# Fitting a nanobody to a peptidase M23 domain-containing protein

How could a nanobody grip a surface where greasy side chains sat next to charged ones? This site, on a peptidase M23 domain-containing protein from a Myxococcales bacterium, mixed valine-rich strands with aspartates and arginines. Covering nonpolar surface generally helps binding, while stripping water from a charge is costly unless it gains a partner.

Target sequence, possibly a single domain of the protein: MSRSTSHALRLLCALPLASCPASPDDASDASATSETTGDLATTSADAMTTDGSTEEVVSLAIPSAWTPSAPADDPFLDERPADVACATGWGEEGGLFEVNTDACAYGAFTQPSLASIEPGDAIELVLVHDALAADAPATAHVALAIGDAIAWTESIAIPGEADILRPQWVADEAQPVGAPLHFHVHNHGANSYRLVALTRTRAP

Starting nanobody (VHH): QVQLVESGGGLVQPRGSLRLSCAASGFTVSDSLNSWYRQAPGKEREMVSTINPVIDEANYSDSVKGRFTISRDNAKNTVYLHMNSLKPEDTAVYYCNAYSSGGTPWGQGTQVTVSS

Predicted complex (target, then binder):
Amino acid sequence: MSRSTSHALRLLCALPLASCPASPDDASDASATSETTGDLATTSADAMTTDGSTEEVVSLAIPSAWTPSAPADDPFLDERPADVACATGWGEEGGLFEVNTDACAYGAFTQPSLASIEPGDAIELVLVHDALAADAPATAHVALAIGDAIAWTESIAIPGEADILRPQWVADEAQPVGAPLHFHVHNHGANSYRLVALTRTRAP
Amino acid sequence: QVQLVESGGGLVQPRGSLRLSCAASGFTVSDSLNSWYRQAPGKEREMVSTINPVIDEANYSDSVKGRFTISRDNAKNTVYLHMNSLKPEDTAVYYCNAYSSGGTPWGQGTQVTVSS
Repeated sequence: MSRSTSHALRLLCALPLASCPASPDDASDASATSETTGDLATTSADAMTTDGSTEEVVSLAIPSAWTPSAPADDPFLDERPADVACATGWGEEGGLFEVNTDACAYGAFTQPSLASIEPGDAIELVLVHDALAADAPATAHVALAIGDAIAWTESIAIPGEADILRPQWVADEAQPVGAPLHFHVHNHGANSYRLVALTRTRAP
Repeated sequence: QVQLVESGGGLVQPRGSLRLSCAASGFTVSDSLNSWYRQAPGKEREMVSTINPVIDEANYSDSVKGRFTISRDNAKNTVYLHMNSLKPEDTAVYYCNAYSSGGTPWGQGTQVTVSS
């Protein structure tokens, strides 16, 4: 089985799901609903998990709202090349923010945060990338800044397998609604990165 | 080892419905980015739907929006694609895929054929 036809996957490397026919319930409906409703409160304590009365996971960003940071506002200036070409190669695809590094080898993108952050909030970023390739061993740099501080950074070896990264940390400074978020990808090679989520969760 | 197995494809008349299933093993679907893709003969594989692991939010390509629904059953560790109002141009091999911490598997695909 040669389903790993890399090229095709490059575009398609986002991901897929199912439906149920058998029962003639069209209704099914739609949803999965597995909604289980997970009443957060009832999950075992561990899952929450406390019950967070705040309980909710709140997105800080909209996939279609990322735009390139101006050089004066780029918190990653130490890595910024003198001649950045990134007019294309990024945008919302399939509900996720995607960066393709053959057209955008250095990306710094910004948008205002949709929600405030308080000390103690749990922050999670979820990023996926396809199998990474380059002509010679290399590294990619990915990072997030919130306000004026780098909140997370990671170096990823190339070559590498496709993967999902789910860094989590606890905020130590307050940030208002609208605080600048900065997402950064620096990678030589024709590789694809998709920012899946950037959220905060607040304990009650 | 991480693995995805699709099932539920078949031949169906236009405006019919099908449910595809994608059973996962070796990782937990609720912690993963799960998607359905399809590939029609002579075409590139394209995304159909994706479900976000953190914010339980689903996204769809324009060609299927309103007709297809992605869902997850965490107790069965299975992801579904509910396809309604099927059209001949939905004829394709449908693949599921996941990005998980244990790997990023693809299923072998299941054929959906909508007769005209």

Residues were numbered sequentially along each chain, without an antibody numbering scheme, and every replacement was in the binder. All structures and outcomes here came from calculation and would need checking by experiment.

## 1. D56S

With D56S in CDR2, predicted binding was essentially unchanged. The aspartate had no stable partner on the target, and the serine only grazed target D46 in a different pose. The charge seemed to matter little, and the starting design remained the baseline.

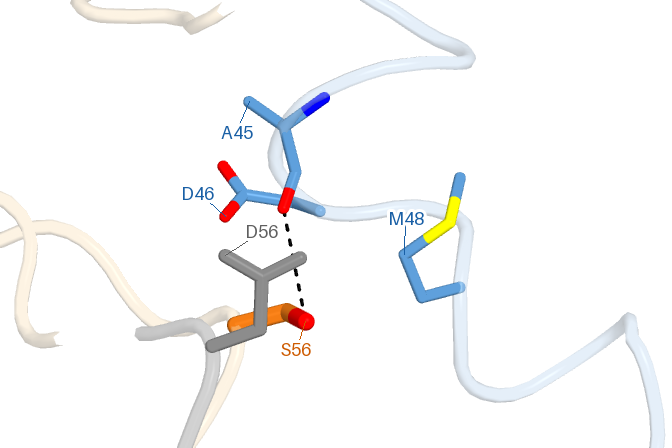
D56S near target A45, D46 and M48, with the old binder overlaid on the new pose (old side chain gray, new orange, target residues blue). Dashes in these pictures mark polar contacts in a single prediction; a bond that most other predictions lack is treated as absent in the text.

## 2. D31E + E57Q

D31E + E57Q performed about like the baseline in silico and was not kept. In CDR1, D31 had made a salt bridge and a backbone hydrogen bond with target R166. The longer glutamate retained only the hydrogen bond, and the nanobody sat differently. CDR2 position 57 had no consistent contact as either residue.

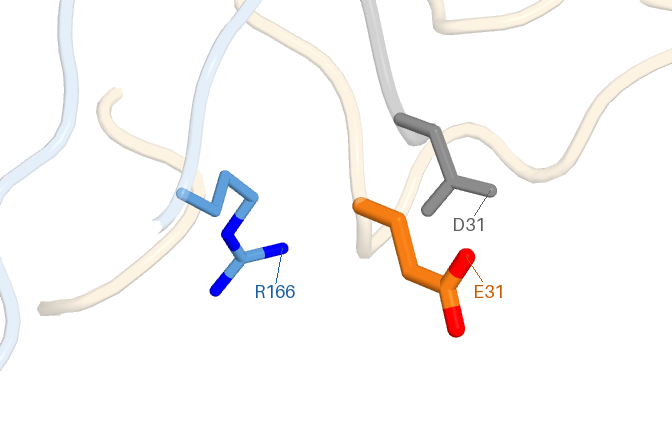
D31E beside target R166.

## 3. I55L + E57Q

I55L + E57Q, both in CDR2, was predicted to improve binding and became the baseline. I55 had rested against target V57 and T199, whereas leucine engaged V57 alone. Binder position 57 again had no lasting contact.

As the pose shifted, binder P53 came against target R166, and binder N52 traded its hydrogen bond to the backbone of target V196 for packing against that residue. Leucine's different branching may have reseated the loop, although its effect was not isolated from E57Q.

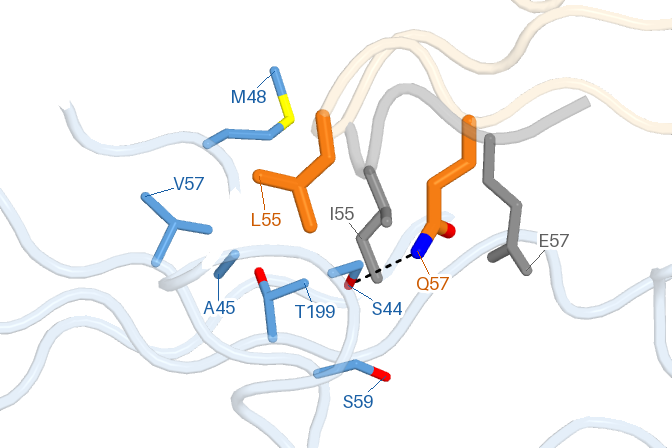
I55L + E57Q with target S44, A45, M48, V57, S59 and T199.

## 4. Y99S

Y99S in CDR3 sharply reduced predicted binding. The tyrosine had lain against target V128 and R194 while hydrogen bonding to D130 and R194. Serine kept only the V128 contact, in an altered pose. Tyrosine probably suited this mixed patch because its ring covered nonpolar surface and carried a hydroxyl out to charges beyond serine's reach.

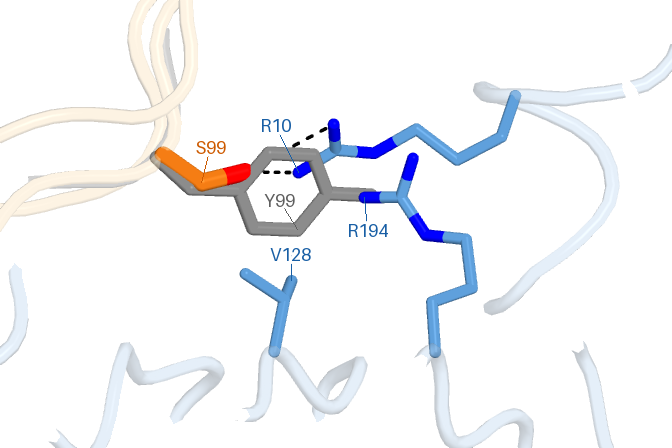
Y99S with target R10, V128 and R194, the old binder superimposed on the new pose.

## 5. N52D

The calculation favored N52D in CDR2, and it was carried forward. Asparagine had packed against target V196, while aspartate only brushed V196 and A197 after a shift in pose. The replacement added a negative charge at nearly constant size, but the contacts did not explain the gain.

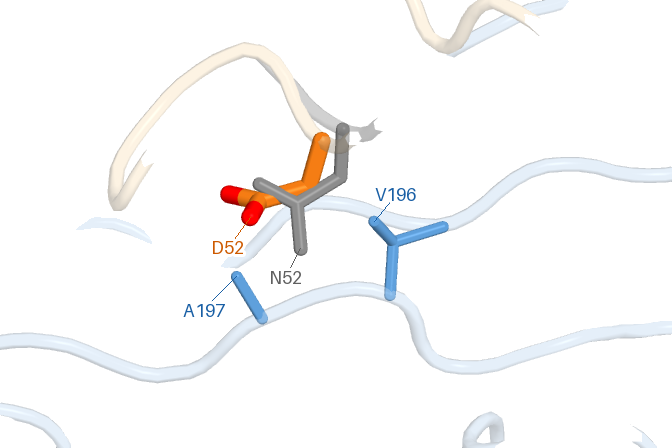
N52D next to target V196 and A197.

## 6. V54M + N59Y

The CDR2 candidate V54M + N59Y underperformed the baseline in silico. V54 had sat against target A197 and T199, but methionine met target R166 instead. At binder position 59, contacts with target G94 and G95 gave way to G95, L96 and V196. The larger side chains found partners in a different pose, perhaps at the expense of the loop's original fit. Neither could be blamed alone.

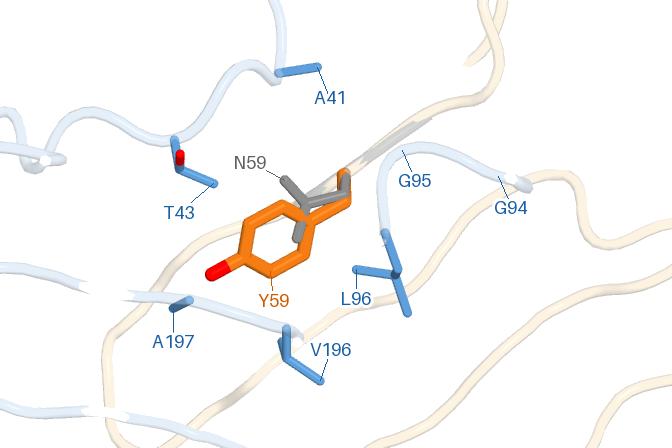
N59Y with target G94, G95, L96, V196 and A197, the old binder overlaid on the new pose.

## 7. D56S

D56S, now applied to the updated baseline, left predicted binding about the same and was not adopted. Here the aspartate had leaned on target M48, while serine skimmed target T43 in a shifted pose. The M48 contact appeared dispensable.

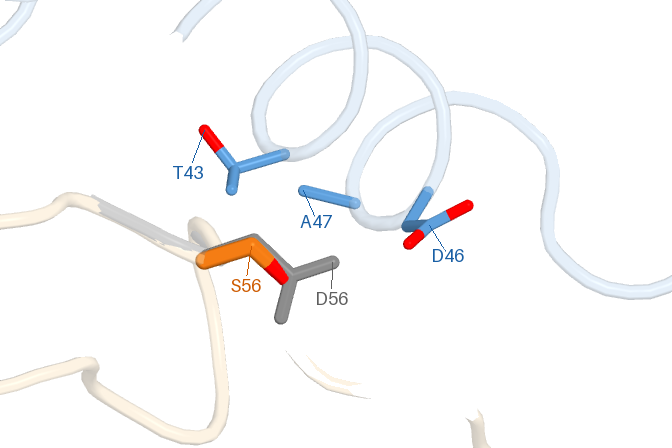
D56S near target T43, D46 and A47, with the old binder placed on the new pose.

## 8. P53I + N59S

P53I + N59S was strongly disfavored by the calculation. These CDR2 residues had touched separate parts of the target, proline at R166 and asparagine at G94 and G95. The candidate could not be placed reliably, so its contacts were unknown. Losing proline's rigidity, shortening residue 59 or both could have been responsible.

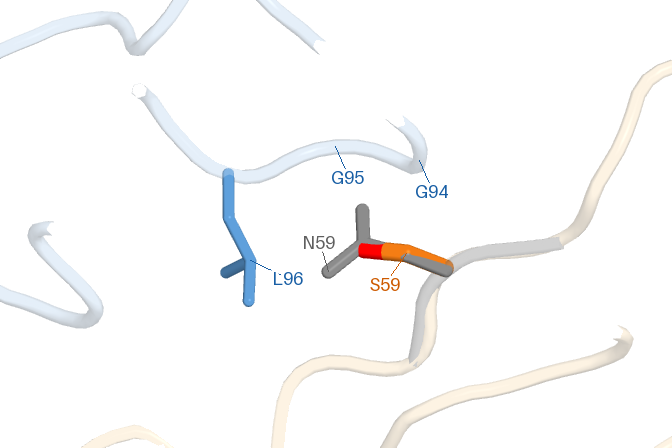
N59S with target G94, G95 and L96, the candidate overlaid on the earlier design's pose.

## 9. T104F

T104F in CDR3 was predicted to impair binding. Both side chains contacted target A162, so the ring gained no new partner. The pose moved, and binder D31 exchanged its backbone hydrogen bond to target R166 for a salt bridge. The extra bulk may have nudged the nanobody into a poorer fit.

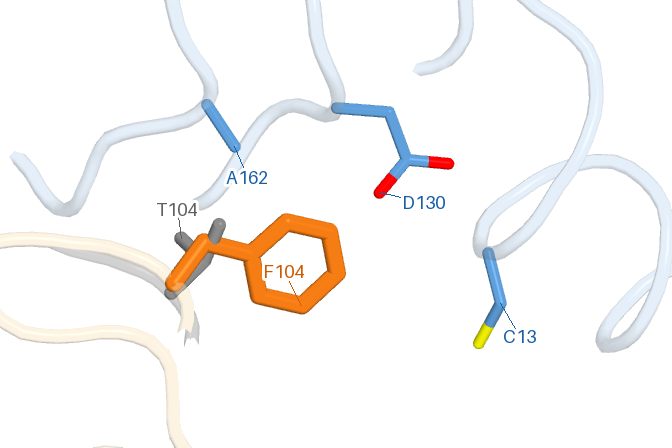
T104F with target C13, D130 and A162, the old binder superimposed on the new pose.

## 10. L55N

Predicted binding was greatly reduced by L55N. In the baseline, this CDR2 leucine covered target V57 and T199, but with asparagine no dependable pose emerged. The two side chains are similar in size, which suggested that a polar amide was a poor substitute for hydrocarbon against these methyl-bearing residues.

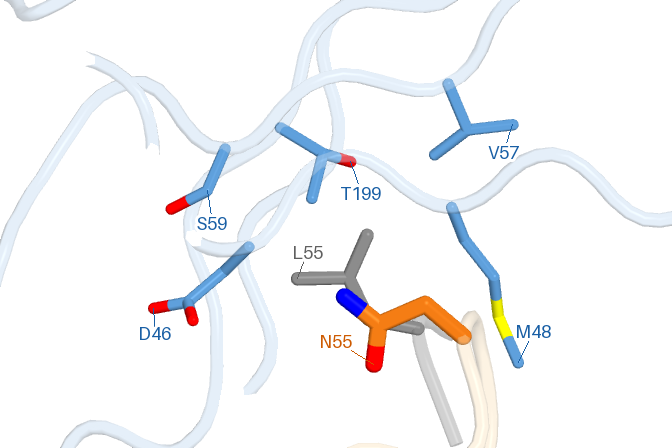
L55N laid over the earlier design's pose, with target D46, M48, V57, S59 and T199.

## 11. L55F

L55F underperformed by a wide margin in silico. Phenylalanine kept leucine's contacts with target V57 and T199 and added S59, but the pose shifted and binder V54 lost its hold on target T199. Hydrophobicity alone was apparently insufficient. Taken with isoleucine, leucine and asparagine, the result pointed to a preference for a medium-sized aliphatic side chain.

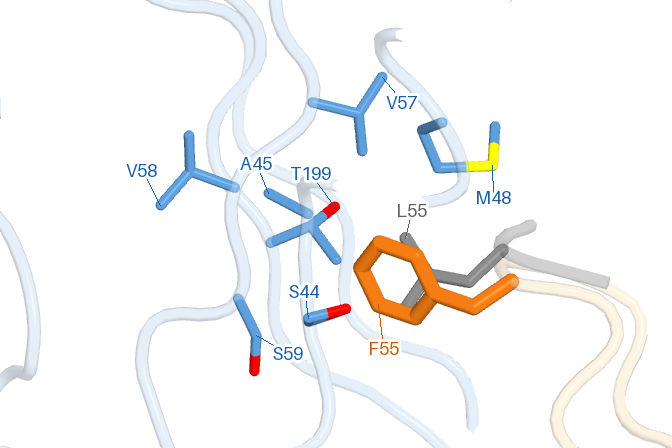
L55F among target residues including M48, V57, V58, S59 and T199.

## 12. S100I

S100I in CDR3 was predicted to boost binding and joined the baseline. Serine had made only glancing contact with target D163 and I164, whereas isoleucine formed a backbone-to-backbone hydrogen bond with I164. In the adjusted pose, binder G102 gained a backbone hydrogen bond to target D163, and binder G103 paired its backbone with that of target A162.

The side chain's role was probably indirect. Isoleucine branches at its beta carbon and favors an extended backbone, which may have aligned CDR3 with the target strand.

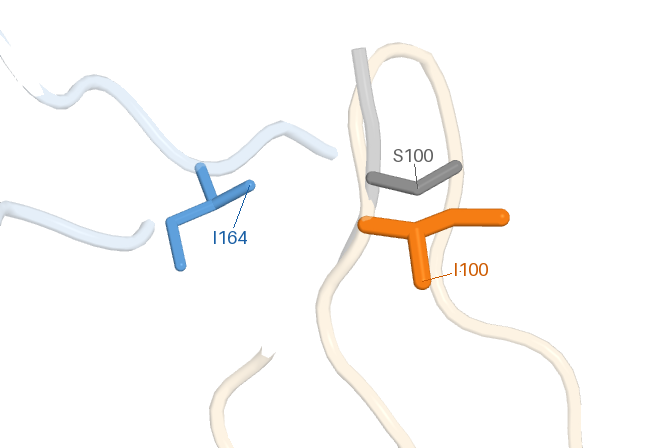
S100I beside target I164.

## 13. I100L

The calculation disfavored I100L. The backbone bond to target I164 disappeared, leaving only light contact with D163 and I164, and binder G103 lost its bond to target A162 as the pose shifted. Leucine matches isoleucine in size and greasiness but, like serine, lacks a beta branch. This supported backbone shaping as the explanation for isoleucine's advantage.

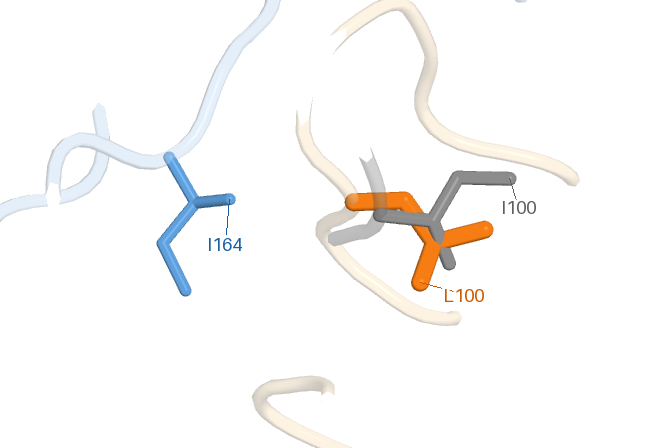
I100L beside target I164, with the old binder overlaid on the new pose.

## 14. L33Y + V54T

L33Y + V54T was predicted to diminish binding severely. L33 in CDR1 had nestled against target V128 and V196, and V54 in CDR2 against target T199. No trustworthy arrangement was found for the candidate. Both replacements put hydroxyls at packing positions, and tyrosine also added bulk, so either or both might have spoiled the fit.

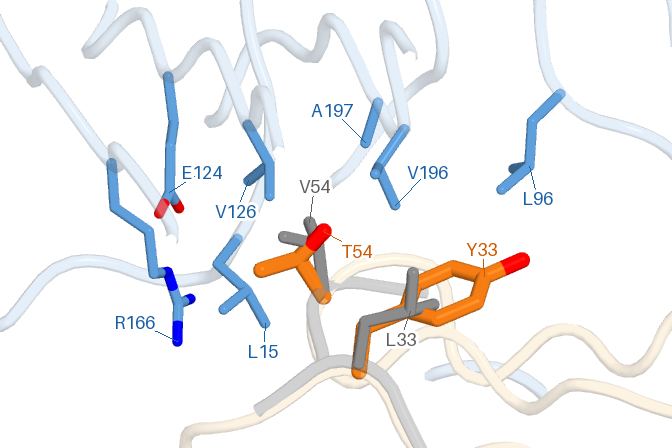
L33Y + V54T laid over the earlier design's pose, with target residues including L96, V126, R166, V196 and A197.

## 15. S32V + T50S

With S32V + T50S, predicted binding was reduced. CDR1 position 32 only grazed target I164 before and after. In CDR2, T50 had brushed target G94, and serine brushed both G94 and L96. The pose shifted and binder L55 picked up target S59, but these small differences offered no clear cause for the loss.

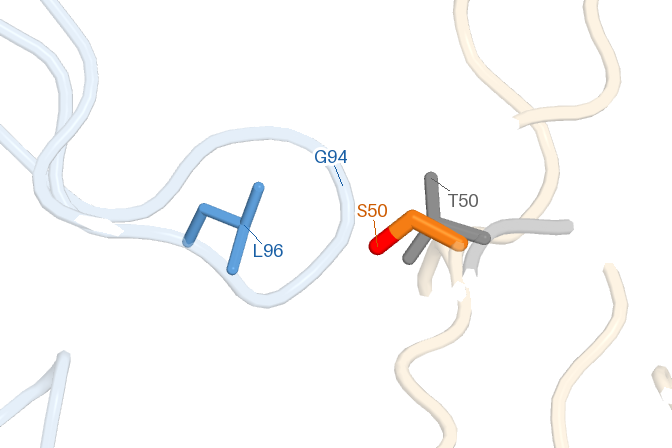
T50S near target G94 and L96.

## The resulting design and what this target wanted

The best design carried N52D + I55L + E57Q + S100I. It far outperformed the starting nanobody in silico, and its interface was predicted with confidence.

Final sequence: QVQLVESGGGLVQPRGSLRLSCAASGFTVSDSLNSWYRQAPGKEREMVSTIDPVLDQANYSDSVKGRFTISRDNAKNTVYLHMNSLKPEDTAVYYCNAYISGGTPWGQGTQVTVSS

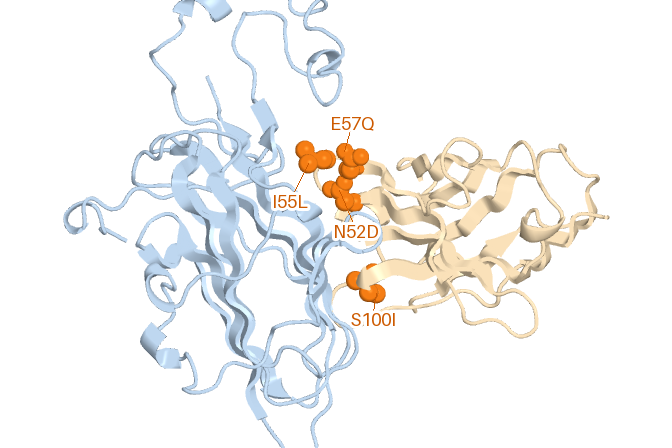
The whole final complex, with the target pale blue, the binder pale orange and side chains that differ from the start as orange spheres.

The predictions favored aliphatic side chains over the target's strands, with binder L33 on V128 and V196, and binder V54 and L55 on T199. Where nonpolar surface met charge, they favored tyrosine at binder position 99, which lay against target V128 and H129 and hydrogen bonded to D130 and R194. Beta-branched isoleucine was preferred at binder position 100, accompanied by CDR3 backbone bonds along target A162 to I164.

Around this core, binder D31 and P53 met target R166, binder M47 and N59 met target G94 and G95, and binder T104 met target A162. Aspartate was favored over asparagine at binder position 52 for reasons the contacts left open.

The calculations argued against shrinking binder Y99 to serine, placing an amide or aromatic ring at 55, giving up the beta branch at 100, or putting phenylalanine at 104. Paired replacements also suggested caution with extra bulk or polarity at 33 and 54. Overall, the predictions favored side chains of matching shape and polarity over larger ones that simply reached more of the target.